The target is the ribosomal silencing factor RsfS from Bacteroidota.

Target sequence: MLESISATTRQRQHKSTRLHKNSKIITSIIRAIQEKKGQRIVSLDLRKIPEAIADFFIICEADNSIQIKAIAEHVEEYVKQQVGESPYRQEGYTALKWVLLDYVNVVVHIFYPETRQFYKLEEMWSDAEQTEFPDA

Starting nanobody, numbered sequentially along its chain: QVQLQESGGGLVQAGGSLRLSCAASGSVFSIPTAGWYRQAPGKQREFVAISLARFIYTAGSVKGRFTISRDNAKNTVYLQMNSLEPEDTAVYYCNVDLDDTEYWGQGTQVTVSA

Modelled complex:
């Protein structure tokens, strides 16, 4: 297969099962990030954006690779405990500058701060409703 | 050890198209993450497009005009650039992230004349 991984791969089932702001998977992700001291935690509500391939992005940062890995692993463990879900795909565990946990309807992004500033995902999705969560 | 070689740049008139290639050689088994970046004179390097997992992220300034793709059999990443504008003039770099090491190409110049 010659084709790159396409961002337009849509989850057609999302129309009837869209996540809500207070869905347990989302609150579990936020809680897990807070427990491992993730910083500048925001969610982007993508549900009203037709081009979006997920319902929510959850974005945070941490000061070093050890903490980034700790956050990512705790999110995986806690979400599995709370809702029985594992990521469809994960990336970035080797470099630990940008870890992505893809739960299909919600995608978690854990950044090193300079990497977050470089990519500016919040600006790319500036039409999304953004919610900030307190650092723990 | 991985080496990246960009090619396909050059001079093109506004409205034209170019396809940039970035061939990876050396100890390359697969390329999980690849991206294109650019830097115009006097400006900071900026993100253009990245292929990461099932996601392709494209900078807003080139969305709809530029498309990243790749050929895993050839270990090559492409950037198809359509509807080029003078503001797209820059040195374009490819980047791959492999085994916690970032590899960068040497860059290829793209110049878009009015």
């Amino acid at each position: 297969m010659l084709e790159s991984i396409s961002a337009t791969t849509r989850q057609r089932q999302h129309k009837s099962t869209r996540l809500h702001k207070n869905s347990k998977i989302i609150t579990s992700i936020i809680r897990a990030i807070q427990e491992k001291k993730g910083q500048r935690i925001v969610s982007l509500d993508l549900r009203k954006i037709p081009e979006a391939i997920a319902d929510f992005f959850i974005i945070c940062e941490a000061d070093n690779s050890i903490q980034i890995k700790a956050i990512a692993e705790h999110v995986e463990e806690y979400v599995k405990q709370q809702v029985g879900e594992s990521p469809y795909r994960q990336e970035g565990y080797t470099a630990l500058k940008w870890v992505l946990l893809d739960y299909v309807n919600v995608v978690v992004h854990i950044f090193y701060p300079e990497t977050r500033q470089f990519y500016k995902l919040e600006e790319m999705w500036s039409d999304a409703e953004q919610t900030e969560f307190p650092d723990a | 050890q991985v080496q990246l070689q960009e090619s396909g740049g050059g001079l093109v008139q506004a409205g034209g198209s170019l396809r940039l290639s970035c061939a990876a050689s050396g100890s390359v088994f697969s390329i999980p993450t690849a991206g294109w970046y650019r830097q115009a004179p006097g400006k900071q390097r900026e993100f253009v497009a990245i292929s990461l997992a099932r996601f392709i992220y494209t900078a807003g300034s080139v969305k709809g005009r530029f498309t990243i793709s790749r050929d895993n059999a050839k270990n090559t990443v492409y950037l198809q650039m359509n509807s080029l504008e003078p503001e797209d003039t820059a040195v374009y770099y490819c980047n791959v992230d492999l085994d916690d090491t970032e590899y960068w190409g040497q860059g290829t110049q793209v110049t878009v004349s009015a």

All structures and binding effects here are computed, not measured, and may be mistaken.

What does S51A do in the binder's CDR2, where Ser51 has no lasting contact with the target?

Result: The substitution is predicted to be tolerated, with binding about the same. Ala51 also stays clear of the target, although binder Arg54 loses its packing against target Asp102. The starting sequence remains the working design.

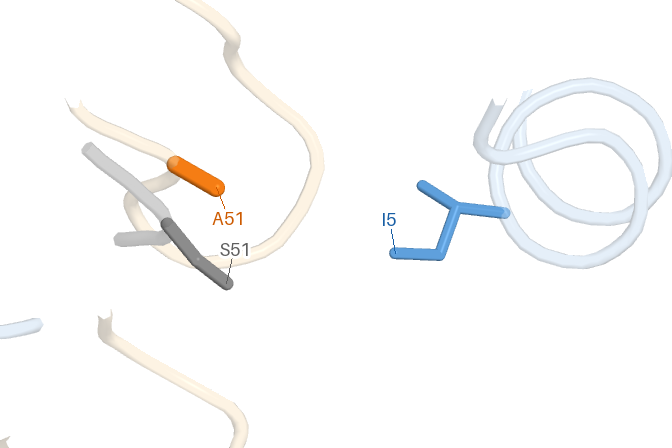
S51A near target Ile5, with the old side chain in gray, the new one in orange and target residues in blue. These views use one predicted model apiece and draw its polar contacts as dashes; only those that persist from model to model count as bonds in the text.

What happens when A53G, Y57F and D99G come together? In CDR2, binder Ala53 rests against target Arg89 and Glu91, and Tyr57 against target Phe57, Trp98 and Met124. In CDR3, Asp99 grazes target Thr94.

Result: Predicted binding is stronger, and this variant becomes the working design. The pose shifts, both glycines make only glancing contact, and binder Asp100 leaves target Thr94. Binder Phe57 keeps the tyrosine's partners and adds target Leu121. A ring without a hydroxyl may suit this hydrophobic patch, but no single substitution can take the credit.

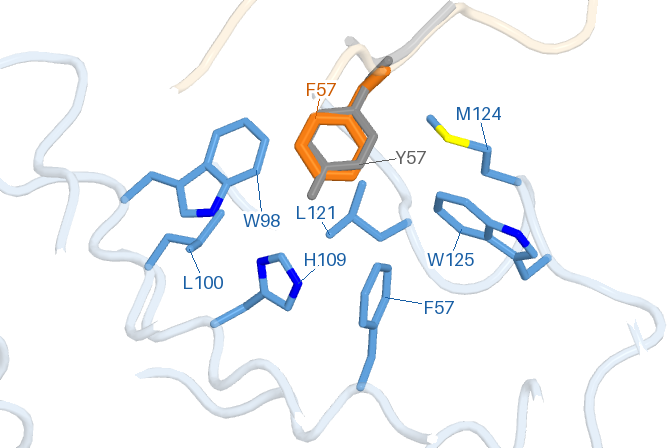
Y57F among target Phe57, Trp98, Leu121 and Met124.

How does I50F fare in CDR2, where binder Ile50 lies against target Trp98?

Result: It is predicted to be damaging and is set aside. Phe50 reaches target Tyr93 and Tyr119 as well as Trp98, so touching more residues is no guarantee of improvement. The rigid ring may fit this space less comfortably than isoleucine.

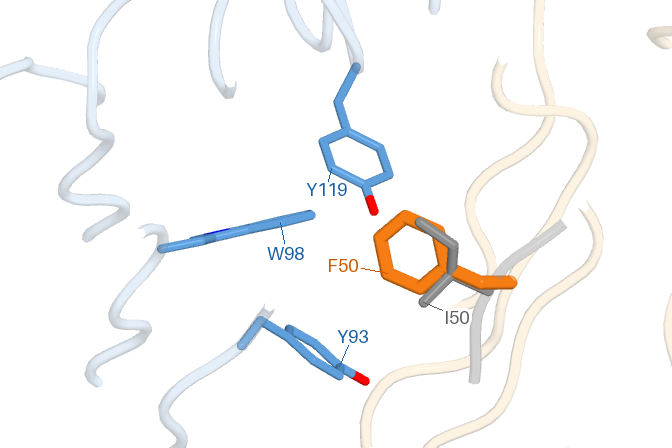
I50F with target Tyr93, Trp98 and Tyr119.

What about G35N, L52T and G53K together? Binder Gly35, in CDR1, has no regular target partner. Leu52 sits against target Glu91, Tyr93, Trp98 and Leu100, while Gly53 brushes Arg89 and Glu91.

Result: Predicted binding is far weaker, and the variant is dropped. It cannot be placed reliably on the target, so its contacts are unknown. Threonine may cover the hydrophobic surface poorly, or replacing either glycine may crowd the binder.

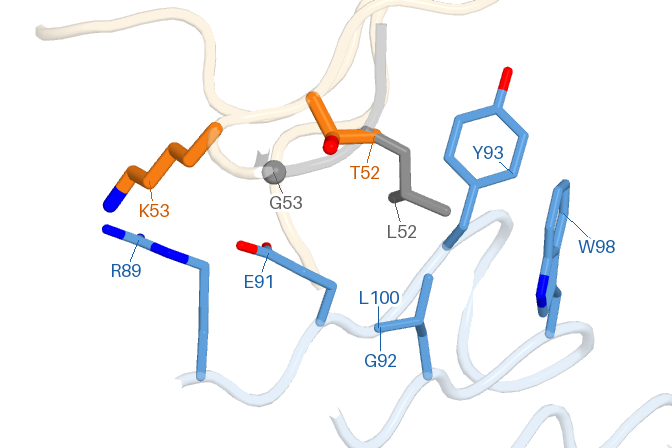
L52T and G53K, laid onto the earlier design's pose, near target Arg89, Glu91, Trp98 and Leu100.

What follows from T33S, R54Y and D97N? Binder Thr33 in CDR1 and Asp97 in CDR3 both contact target Tyr93. Arg54, in CDR2, touches target Ile53, forms a salt bridge with Asp102 and hydrogen bonds to the backbone of Val104.

Result: The combination is predicted to be severely damaging and is not kept. No dependable binding arrangement emerges. Tyrosine cannot form arginine's salt bridge, which makes R54Y a plausible cause, though the other substitutions may contribute.

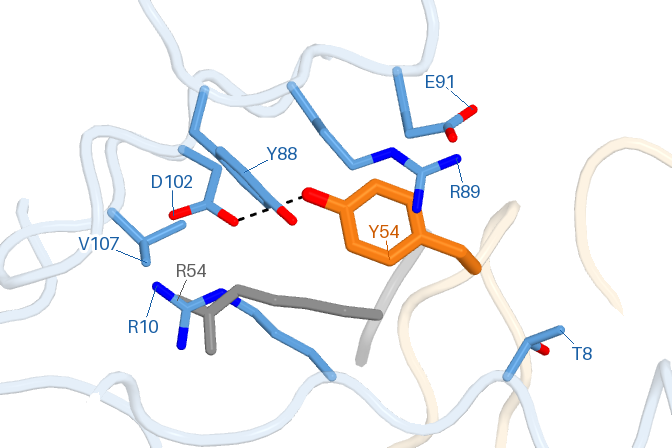
R54Y with target Tyr88, Arg89, Glu91, Asp102 and Val107.

What does L52Y do alone, replacing the binder leucine that meets target Glu91, Tyr93, Trp98 and Leu100?

Result: This substitution is predicted to be advantageous and joins the working design. Tyr52 retains Glu91, Trp98 and Leu100 and hydrogen bonds to the target backbone at Gly92 and Trp98. Binder framework residue Lys63 also gains a salt bridge with target Glu51. Tyrosine probably suits the site because its ring covers nonpolar surface while its hydroxyl can reach backbone groups.

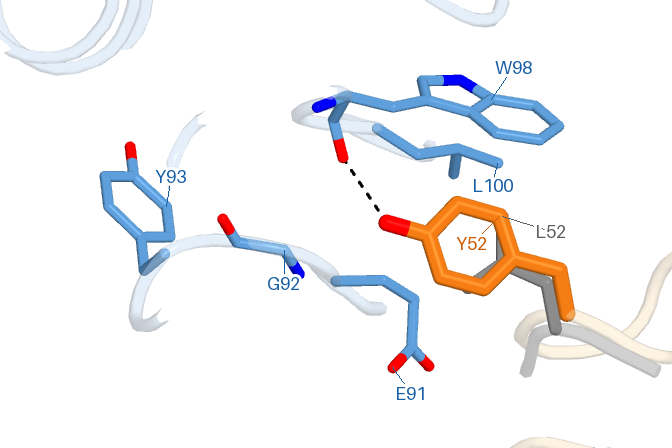
L52Y with target Glu91, Gly92, Tyr93, Trp98 and Leu100.

In CDR1, binder Thr33 now only skims target Glu91. What is the effect of T33K?

Result: Predicted binding is stronger, so Lys33 is carried forward. It lies along target Trp98 and hydrogen bonds to Tyr119. The likely benefit is reach, since lysine's hydrocarbon stem can rest on an aromatic ring while its amino group finds a polar partner.

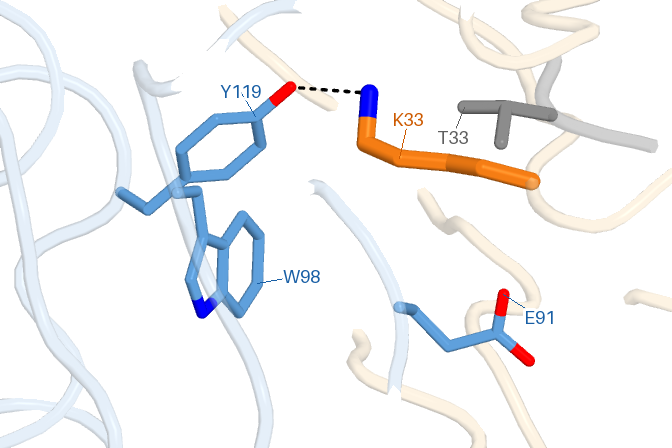
T33K with target Glu91, Trp98 and Tyr119.

Binder Ile56, in CDR2, makes no persistent contact with the target. How does the design respond to I56A?

Result: The change is predicted to be damaging, and Ile56 stays. Ala56 has no steady partner either. Elsewhere, binder Lys33 loses its packing with target Trp98, while Lys63 gains a hydrogen bond to the backbone of target Met124. The effect appears indirect, perhaps through support for the neighboring binder residues Phe55 and Phe57.

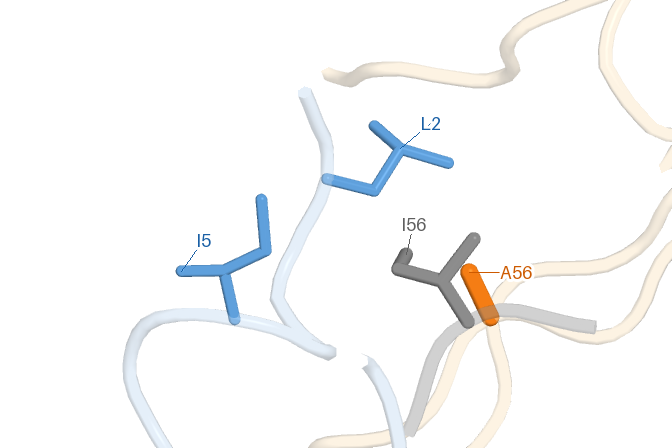
I56A near target Leu2 and Ile5.

And I56T, which gives that same noncontacting position a branched, polar side chain?

Result: Predicted binding is weaker here too, and the working design is unchanged. Thr56 remains off the target, and binder framework residue Tyr37 loses its packing with target Tyr119. Direct contacts explain neither result at position 56, but both suggest that isoleucine's hydrophobic bulk helps hold the binder in shape.

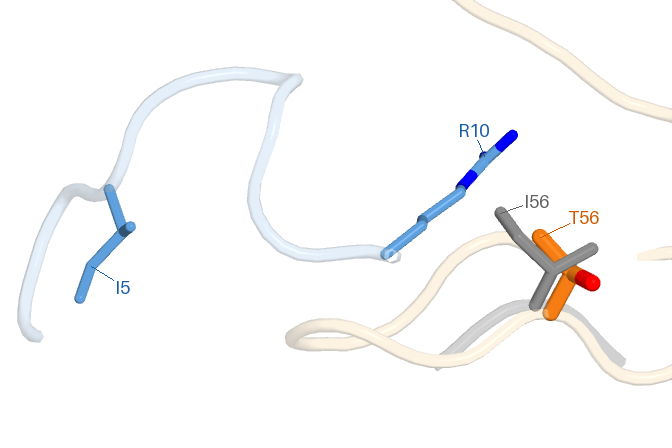
I56T near target Ile5 and Arg10.

What comes of combining R54M, F57W and G99A? Binder Arg54 pairs with target Asp102 and hydrogen bonds to the backbone of Ile53 and Val104. Binder Phe57 nestles among target Phe57, Trp98, His109, Leu121 and Met124, and Gly99 lightly touches Thr94 and Ala95.

Result: A large drop in predicted binding rules this variant out. Met54 lies against target Thr9, Arg12 and Arg89, without arginine's polar bonds. Trp57 loses target Phe57, Ala99 just grazes Thr94, and binder Tyr37 loses its packing with Tyr119. The missing salt bridge is a likely contributor, though the three effects cannot be separated.

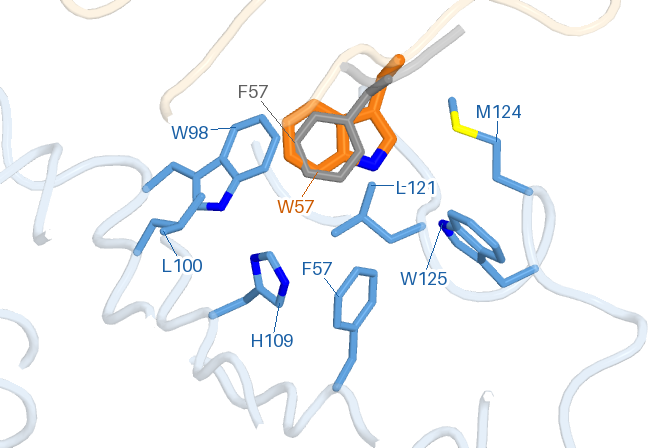
F57W among target Phe57, Trp98, His109, Leu121 and Met124.

Binder Ile50 now contacts both target Trp98 and Tyr119. What happens with its isomer, in I50L?

Result: Leucine is predicted to be damaging and is not adopted. It touches the same residues, so the contacts do not explain the loss. Since phenylalanine also fares worse, this position may depend on isoleucine's particular shape.

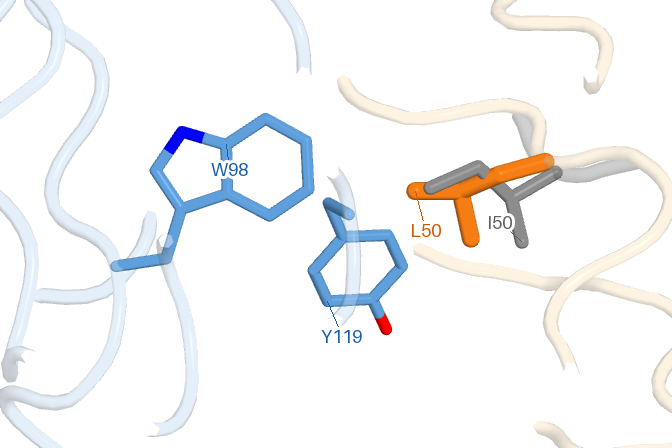
I50L with target Trp98 and Tyr119.

How does P32Q play out in CDR1, where binder Pro32 makes only slight contact with target Glu91?

Result: The variant has weaker predicted binding, so Pro32 remains. Gln32 merely brushes target Glu91 and Gly92. Proline restricts the backbone, and removing it may loosen the loop that presents binder Lys33.

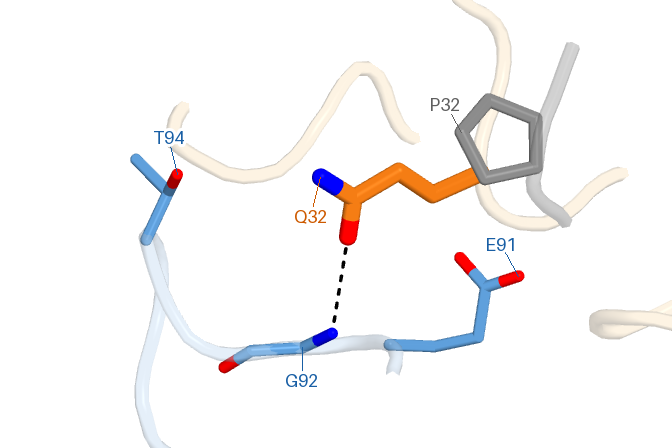
P32Q with target Glu91, Gly92 and Thr94.

What does G53E do where binder Gly53 passes lightly by target Arg89 and Glu91?

Result: It is predicted to be damaging, and glycine is retained. Glu53 presses against target Glu91, bringing negative charges together. Binder Pro32 gains packing with Glu91 and Tyr52 a hydrogen bond to its backbone, but Arg54 loses its packing with target Asp102 and Lys63 its salt bridge with Glu51. Repulsion and added bulk probably outweigh the gains.

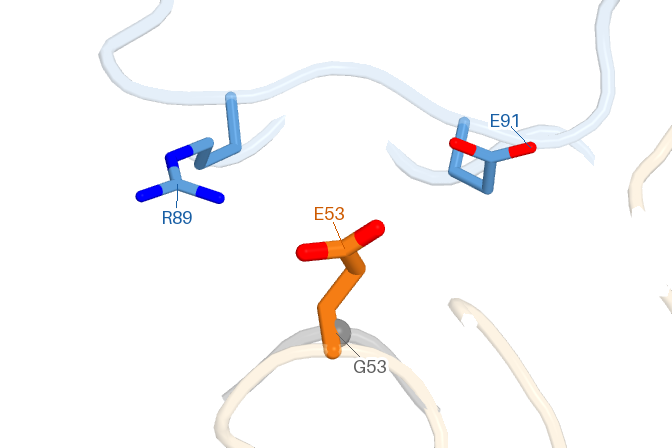
G53E with target Arg89 and Glu91.

How do Y52W, R54K and F57W behave together, each conserving aromatic character or charge? Binder Tyr52 contacts target Glu91, Trp98 and Leu100 and bonds to Trp98's backbone. Arg54 holds target Asp102 and the backbone of Ile53 and Val104, and binder Phe57 occupies the patch around Leu121 and Met124.

Result: Predicted binding is much weaker, and none of the three is kept. Trp52 preserves the packing and Lys54 the salt bridge, but both lose their backbone hydrogen bonds. Trp57 trades target Phe57 and His109 for Leu100, and binder Lys33 loses Trp98 and Tyr119. Similar chemistry apparently fails to preserve the geometry, though the blame cannot be assigned to one substitution.

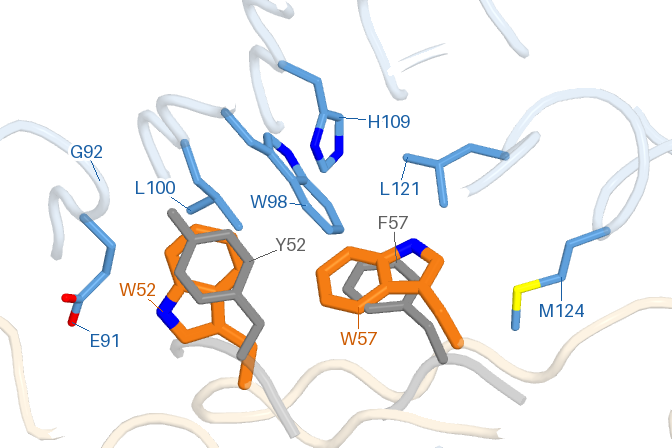
F57W and Y52W with target Glu91, Trp98, Leu100, His109, Leu121 and Met124.

What is the effect of K33Q, given that binder Lys33 rests on target Trp98 and hydrogen bonds to Tyr119?

Result: Glutamine is predicted to be damaging, so lysine stays. Gln33 keeps the hydrogen bond but loses contact with Trp98. Together with the threonine comparison, this suggests that lysine's long stem, and possibly its charge near the aromatic ring, matters beyond the hydrogen bond.

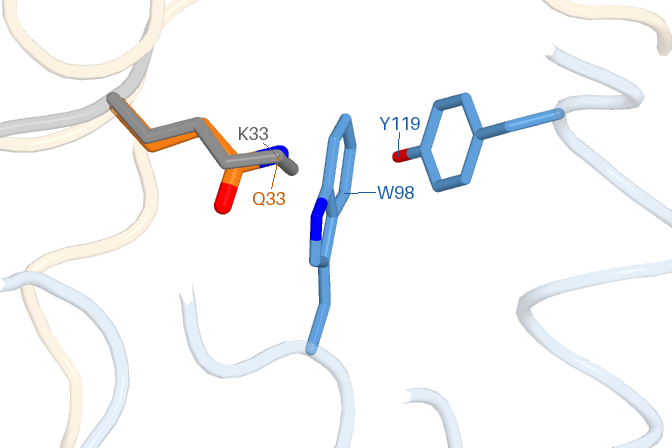
K33Q with target Trp98 and Tyr119.

What happens with Y52G, replacing the binder tyrosine that meets target Glu91, Trp98 and Leu100 and bonds to Trp98's backbone?

Result: The substitution is predicted to be severely damaging and is discarded. The complex no longer has a trustworthy modelled arrangement. Because this is a lone change, it points to position 52 as an anchor, with glycine probably leaving a gap and making CDR2 more flexible.

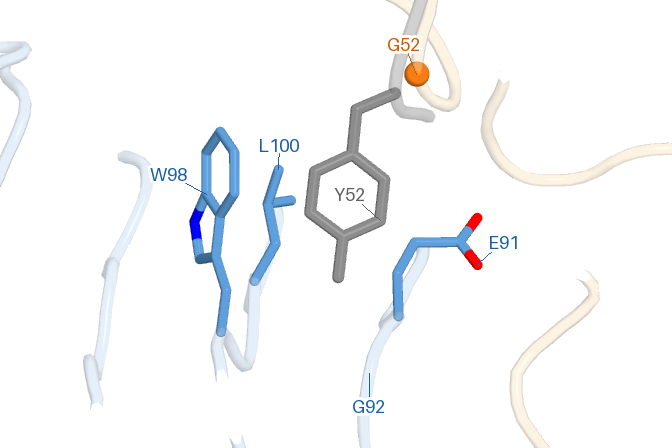
Y52G, laid onto the earlier design's pose, with target Glu91, Gly92, Trp98 and Leu100.

The best design carries T33K, L52Y, A53G, Y57F and D99G. Its predicted binding is far stronger than that of the starting nanobody, and its interface is modelled with confidence.

Final sequence: QVQLQESGGGLVQAGGSLRLSCAASGSVFSIPKAGWYRQAPGKQREFVAISYGRFIFTAGSVKGRFTISRDNAKNTVYLQMNSLEPEDTAVYYCNVDLGDTEYWGQGTQVTVSA

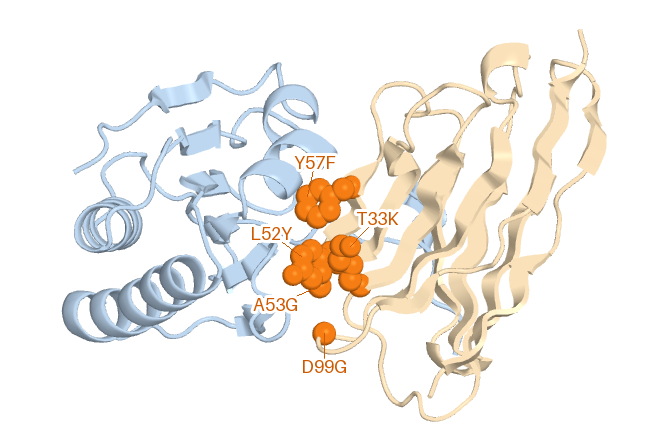
The final complex, with the target in pale blue, the binder in pale orange and side chains that differ from the start as orange spheres.

What, then, does this target want? The predictions favor a binder that surrounds target Trp98 with well-fitted side chains: Lys33 for reach and a hydrogen bond to target Tyr119, Ile50 for its shape, Tyr52 for packing and a backbone hydrogen bond, and Phe57 for the hydrophobic patch extending to target Leu121 and Met124. Arg54 supplies a positive charge for target Asp102 along with backbone hydrogen bonds, although it is only ever replaced in combination.

Several binder residues contribute without having been varied. Phe55 covers target Ile53, Leu100, Asp102 and Val107, framework Tyr37 and Phe47 meet the helical residues Phe118 and Tyr119, and Lys63 pairs with target Glu51.

The predictions also favor keeping binder Pro32 and Ile56 despite their scant contact, and keeping position 53 small, with no negative charge beside target Glu91. They argue against stripping the side chain from position 52, swapping Ile50 for leucine or phenylalanine, or shortening Lys33. Tryptophan at binder position 57 also deserves caution, since both combinations containing it have far weaker predicted binding.